# Redesigning a minibinder against shikimate kinase

The target was shikimate kinase from Actinomycetota.

Target sequence: MKMNNSFYLCGFMGVGKTTILNNIKKQTKYRCIDLDENIEHKYGQIENIFEEKGETFFREIEEKEFFANQNKFDLISLGGGVIENDNIFENLLKSHQTIYLSLNFETLWERIKNSNRPLVSNGREVLESRYKNRIKRYEMMEYKISNENVKDTTSKVLEIMETQNV

Starting binder sequence: MLSLDEVRAIAARHPGMPLRDKFRIYKRRQRAEGERSGLSEGQFLRRFTDAGEAAYDLFEELEREAAQ

All structures and binding outcomes described here were predicted by computation, and none was measured.

## 1. F48T, Y56H and D57P

The first mutant combined F48T, Y56H and D57P in binder helix 3. F48 had rested against the target's L93 and M140, Y56 against K136 and E139, and D57 had formed a salt bridge with K136. The modelled interface deteriorated, and the binder could not be placed reliably. Proline may have disrupted the helix, but its effect could not be separated from the other changes.

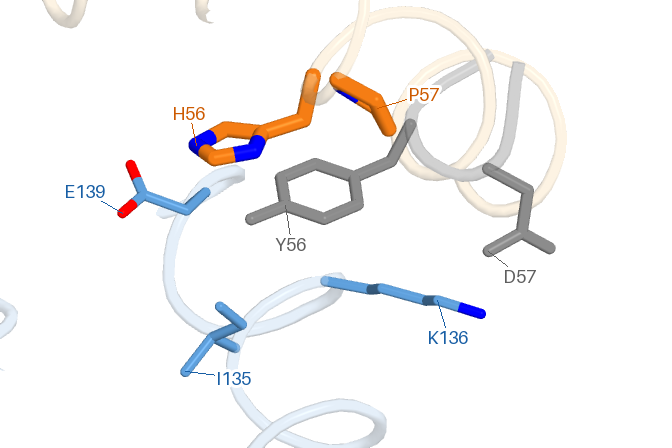
Y56H and D57P near target I135, K136 and E139, with old side chains gray, new ones orange and target residues blue. Dashes in these pictures mark polar contacts in a single prediction; the text counts only contacts that most of the models share.

## 2. L45R

Made from the starting design, L45R replaced a helix 3 leucine that touched target L93. The modelled interface deteriorated, leaving no dependable binding geometry. A charged arginine was probably a poor partner for that nonpolar side chain.

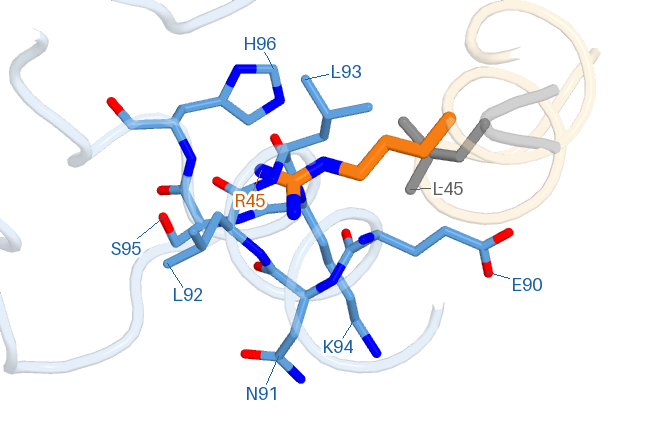
L45R, superimposed on the earlier design's pose, near target E90, L93 and K94.

## 3. R46Q, F48V and T49N

R46Q, F48V and T49N altered helix 3, where R46 had paired with target E90, F48 had touched L93 and M140, and T49 had met F89. With these changes the modelled interface deteriorated, and its arrangement became uncertain. Losing either the positive charge or some nonpolar surface could have contributed.

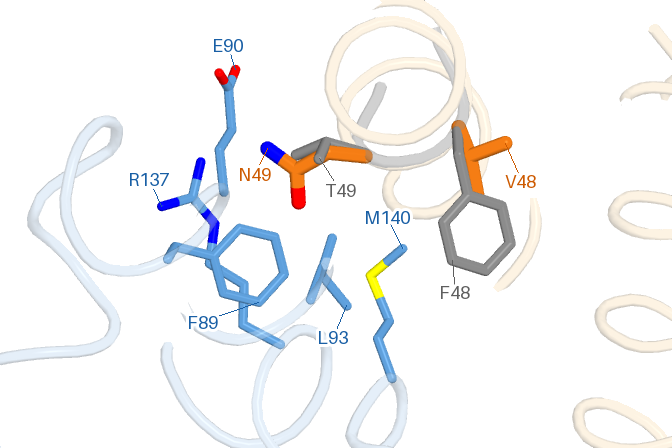
T49N and F48V, overlaid on the earlier design's pose, with target F89, L93 and M140.

## 4. F23L, Y56N and D57N

This mutant joined F23L in helix 2 to Y56N and D57N in helix 3. F23 had lain against target E139 and M140, while Y56 and D57 both engaged K136. The modelled interface deteriorated. No convincing complex emerged, perhaps because K136 lost its aromatic neighbour and its acidic partner, although no change was isolated.

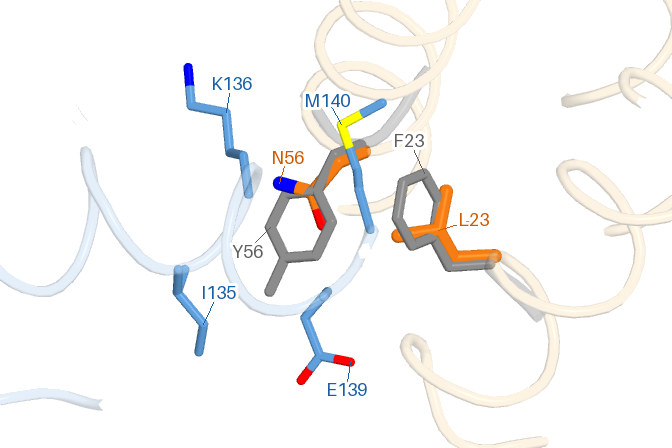
Y56N and F23L, placed on the earlier design's pose, beside target K136, E139 and M140.

## 5. Q30F

Q30F put an aromatic ring on helix 2, where glutamine had made no persistent contact with the target. The modelled interface deteriorated, and the binder's position was unresolved. The contacts offered no explanation.

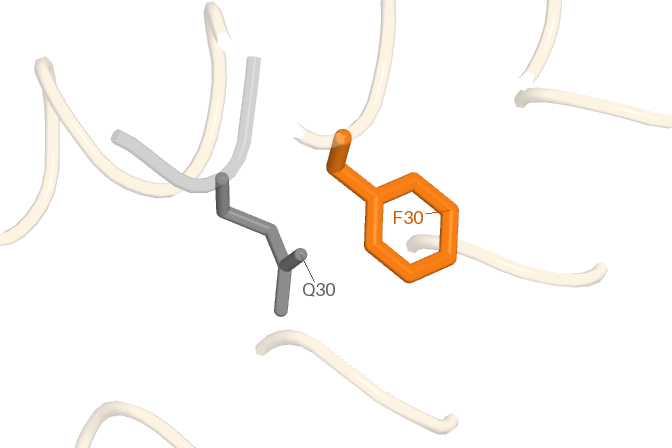
Q30F, with no target residue near enough to be drawn.

## 6. R20H

R20H replaced a helix 2 arginine that lay against target K144, with their positive charges close together. The modelled interface improved greatly. H20 still touched K144 and also formed a hydrogen bond to E139. Histidine, being mostly neutral, probably relieved the repulsion while preserving contact. This mutant became the best design so far.

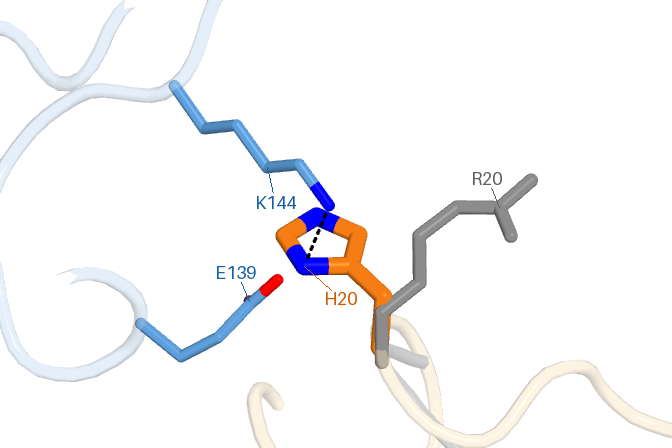
R20H beside target E139 and K144.

## 7. K27R, G52Y and E53S

K27R, G52Y and E53S were added to the R20H design. In helix 2, K27 had hydrogen-bonded to the backbone of target E139; in helix 3, G52 had grazed M140 and E53 had formed a salt bridge with R137. The modelled interface deteriorated.

R27 bonded to the M140 backbone instead, and Y52 lay against M140, but S53 only brushed K136. Binder F48 and T49 also lost touch with target L93 and F89, respectively. These losses and the missing salt bridge may together have outweighed the new packing.

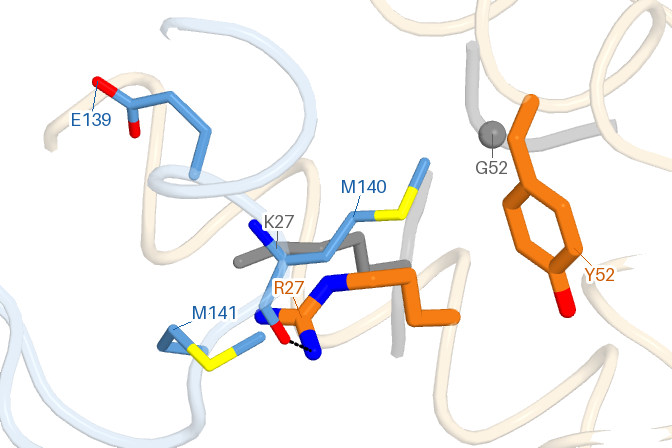
K27R and G52Y near target E139, M140 and M141.

## 8. T49L

T49L exchanged the helix 3 threonine facing target F89 for a larger, wholly nonpolar side chain. The modelled interface deteriorated sharply, with no trustworthy placement of the binder. Leucine branches farther from the backbone than threonine does, and its shape may have fitted poorly here.

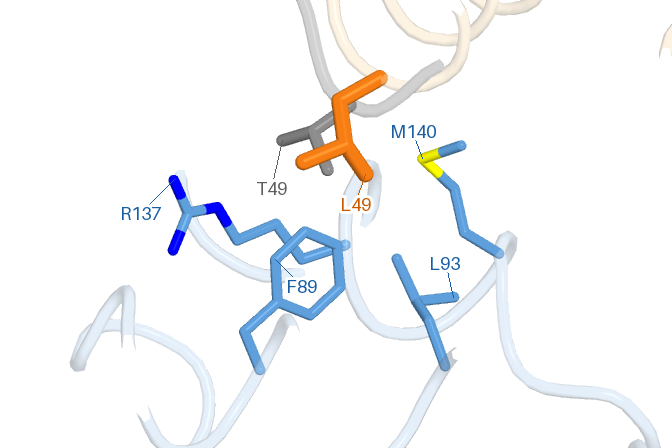
T49L among target F89, L93, R137 and M140.

## 9. R46E

R46E reversed the charge of the helix 3 residue that paired with target E90. The modelled interface deteriorated. E46 made only glancing contact with E90, suggesting that an attraction had given way to repulsion. New salt bridges from binder R24 and K27 to target E142 apparently did not compensate.

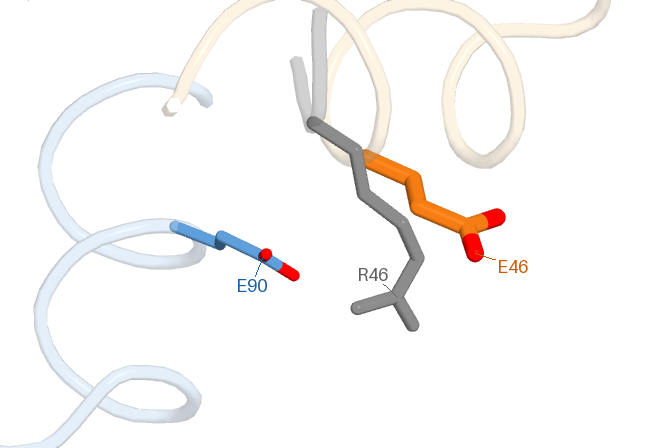
R46E next to target E90.

## 10. F48M

F48M replaced the helix 3 ring resting on target L93 and M140 with a flexible nonpolar chain. The modelled interface improved.

M48 itself touched F89, L93 and M140 only lightly. Elsewhere, binder H20 gained contact with Y143 and a hydrogen bond to the M141 backbone, and binder R24 paired with E142, although some contacts with target E139 and K94 disappeared. Methionine may have let helix 2 settle more favorably. The best design so far now carried R20H and F48M.

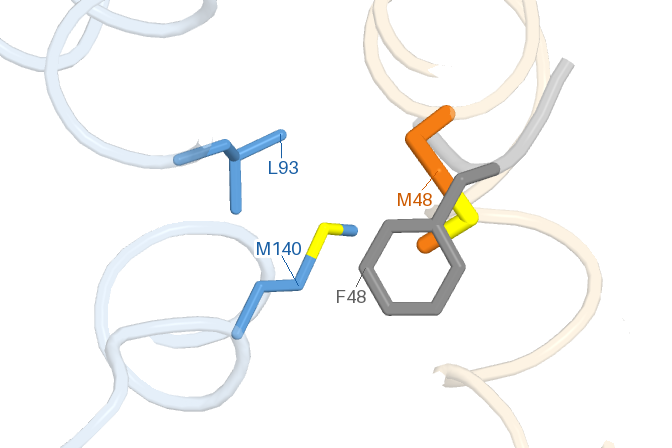
F48M beside target L93 and M140.

## 11. T49I

T49I altered a threonine that now touched target D86 and F89 and hydrogen-bonded through its own backbone to R137. A large deterioration of the modelled interface followed. I49 met F89 and L93 but neither D86 nor R137, and the recently gained contacts of binder H20 and R24 vanished. The extra bulk may have shifted the binder in this sequence background.

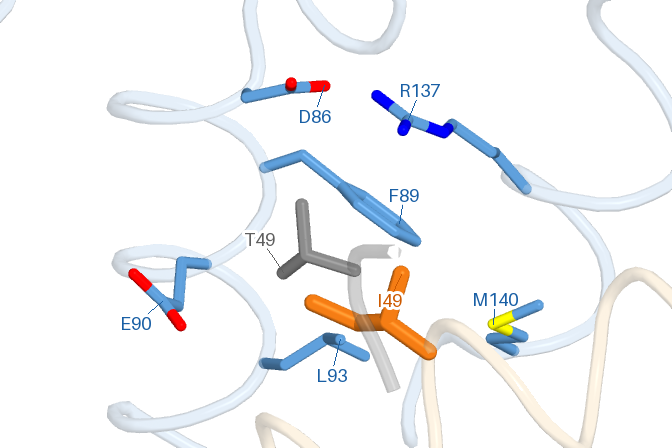
T49I with target D86, F89, L93 and R137.

## 12. L45K, Y56F and D57L

L45K, Y56F and D57L all lay in helix 3. L45 had contacted target L93 and K94, Y56 had contacted K136 and E139, and D57 had paired with K136. The modelled interface deteriorated severely, and no reliable complex was predicted. Lysine at 45 might have been as unsuitable as arginine, but losing the aspartate's charge or the tyrosine's hydroxyl could also have mattered.

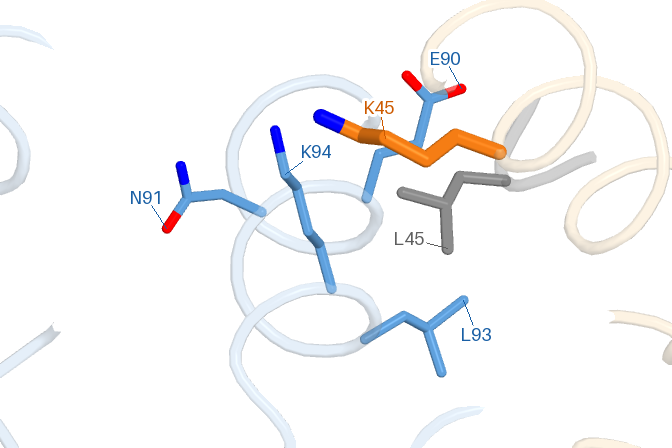
L45K near target E90, L93 and K94.

## 13. K27M

K27M removed the charge of a helix 2 lysine that hydrogen-bonded to the backbone of target M140. The modelled interface was essentially unchanged. M27 lay against M140, binder H20 traded M141 and Y143 for a hydrogen bond to E139, and binder E41 paired with K94 while R24 released E142. Gains and losses seemed to balance, and the change was not kept.

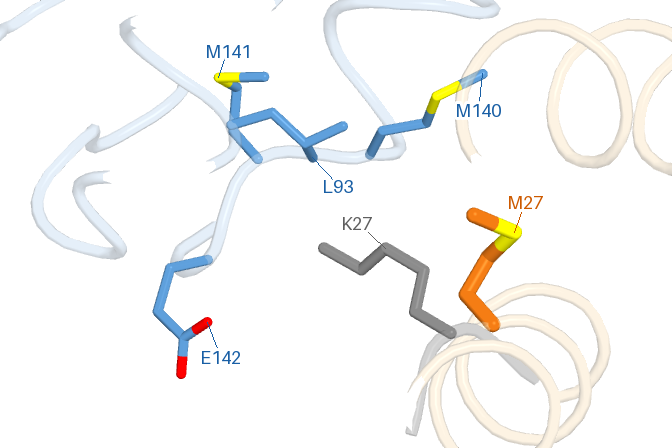
K27M near target M140, M141 and E142.

## 14. R46D

R46D substituted a short acidic side chain for the arginine paired with target E90. The modelled interface deteriorated markedly, and the binder had no well-defined position. As with R46E, the likely cause was a negative charge facing E90 in place of a salt bridge.

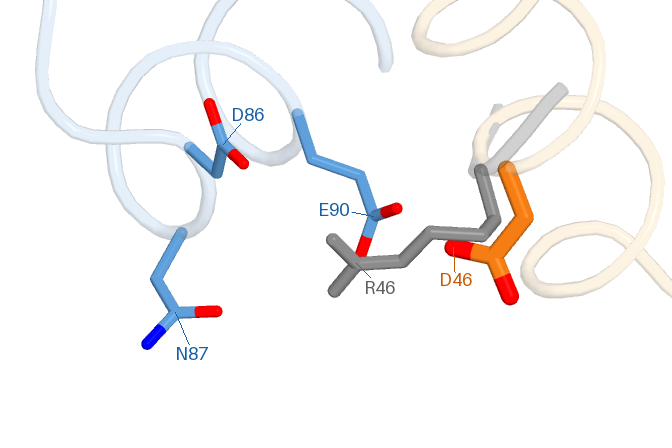
R46D, superimposed on the earlier design's pose, with target D86, N87 and E90.

## 15. T49N

T49N, this time alone, placed an amide where threonine had met target D86, F89 and R137. The modelled interface deteriorated greatly. N49 retained F89 and hydrogen-bonded to E90 and R137, but no longer touched D86. Side-chain shape may have mattered more here than added hydrogen bonding.

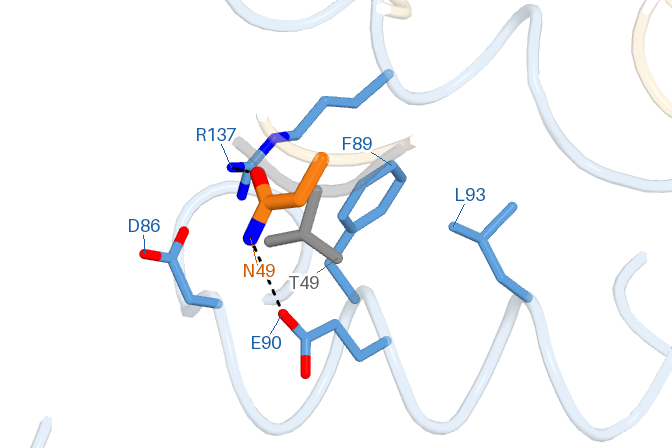
T49N among target D86, F89, E90 and R137.

## 16. F23L, Q30S and T49I

This mutant combined F23L and Q30S in helix 2 with T49I in helix 3. F23 had touched target M140, Q30 had lacked a lasting partner, and T49 had engaged D86, F89 and R137. The modelled interface improved, and all three changes were kept.

L23 contacted E139 and M140, while I49 contacted D86 and F89. Binder M48 settled against M140, E41 reached K94, and binder D50 no longer lay near the like-charged D86. Since T49I alone had been strongly unfavorable, its effect evidently depended on its companions. The smaller L23 may have allowed repacking, but its contribution was not separated from that of S30.

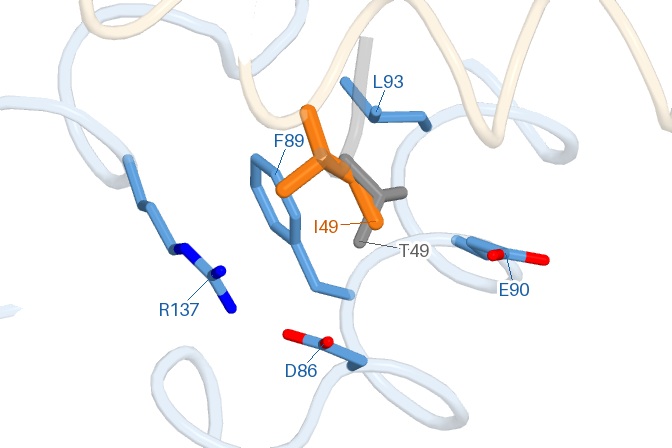
T49I beside target D86, F89, L93 and R137.

## The final design and what the target favors

Mutant 16 was the best overall, carrying R20H, F23L, Q30S, F48M and T49I. Its interface was confidently predicted and greatly improved over the start.

Final binder sequence: MLSLDEVRAIAARHPGMPLHDKLRIYKRRSRAEGERSGLSEGQFLRRMIDAGEAAYDLFEELEREAAQ

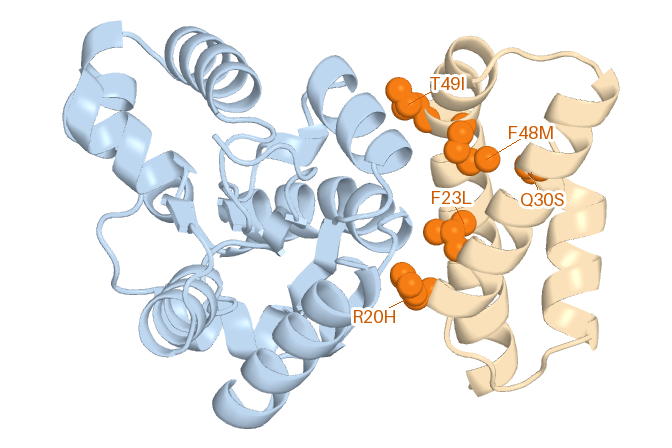
The final complex, with the target pale blue, the binder pale orange and side chains that differ from the start as orange spheres.

The predictions favored a nonpolar centre, with binder L23 and flexible M48 against target M140, L45 against L93, and I49 against F89. At one edge they favored histidine over arginine at binder position 20, beside target K144, the change that gave the largest improvement. Nearby, binder R24 paired with E142, and position 27 accepted lysine or methionine. Along helix 3, acidic E53 and D57 paired with target R137 and K136, and aromatic Y56 covered I135, K136 and E139, although these binder positions were never changed singly.

The predictions argued against acidic residues at binder position 46, even though the salt bridge from R46 to target E90 was absent from the final model. They also disfavored positive charge at 45 and phenylalanine at 30. Position 49 called for the most care: leucine, asparagine and isoleucine each fared far worse than threonine as single changes, and isoleucine was favored only together with F23L and Q30S.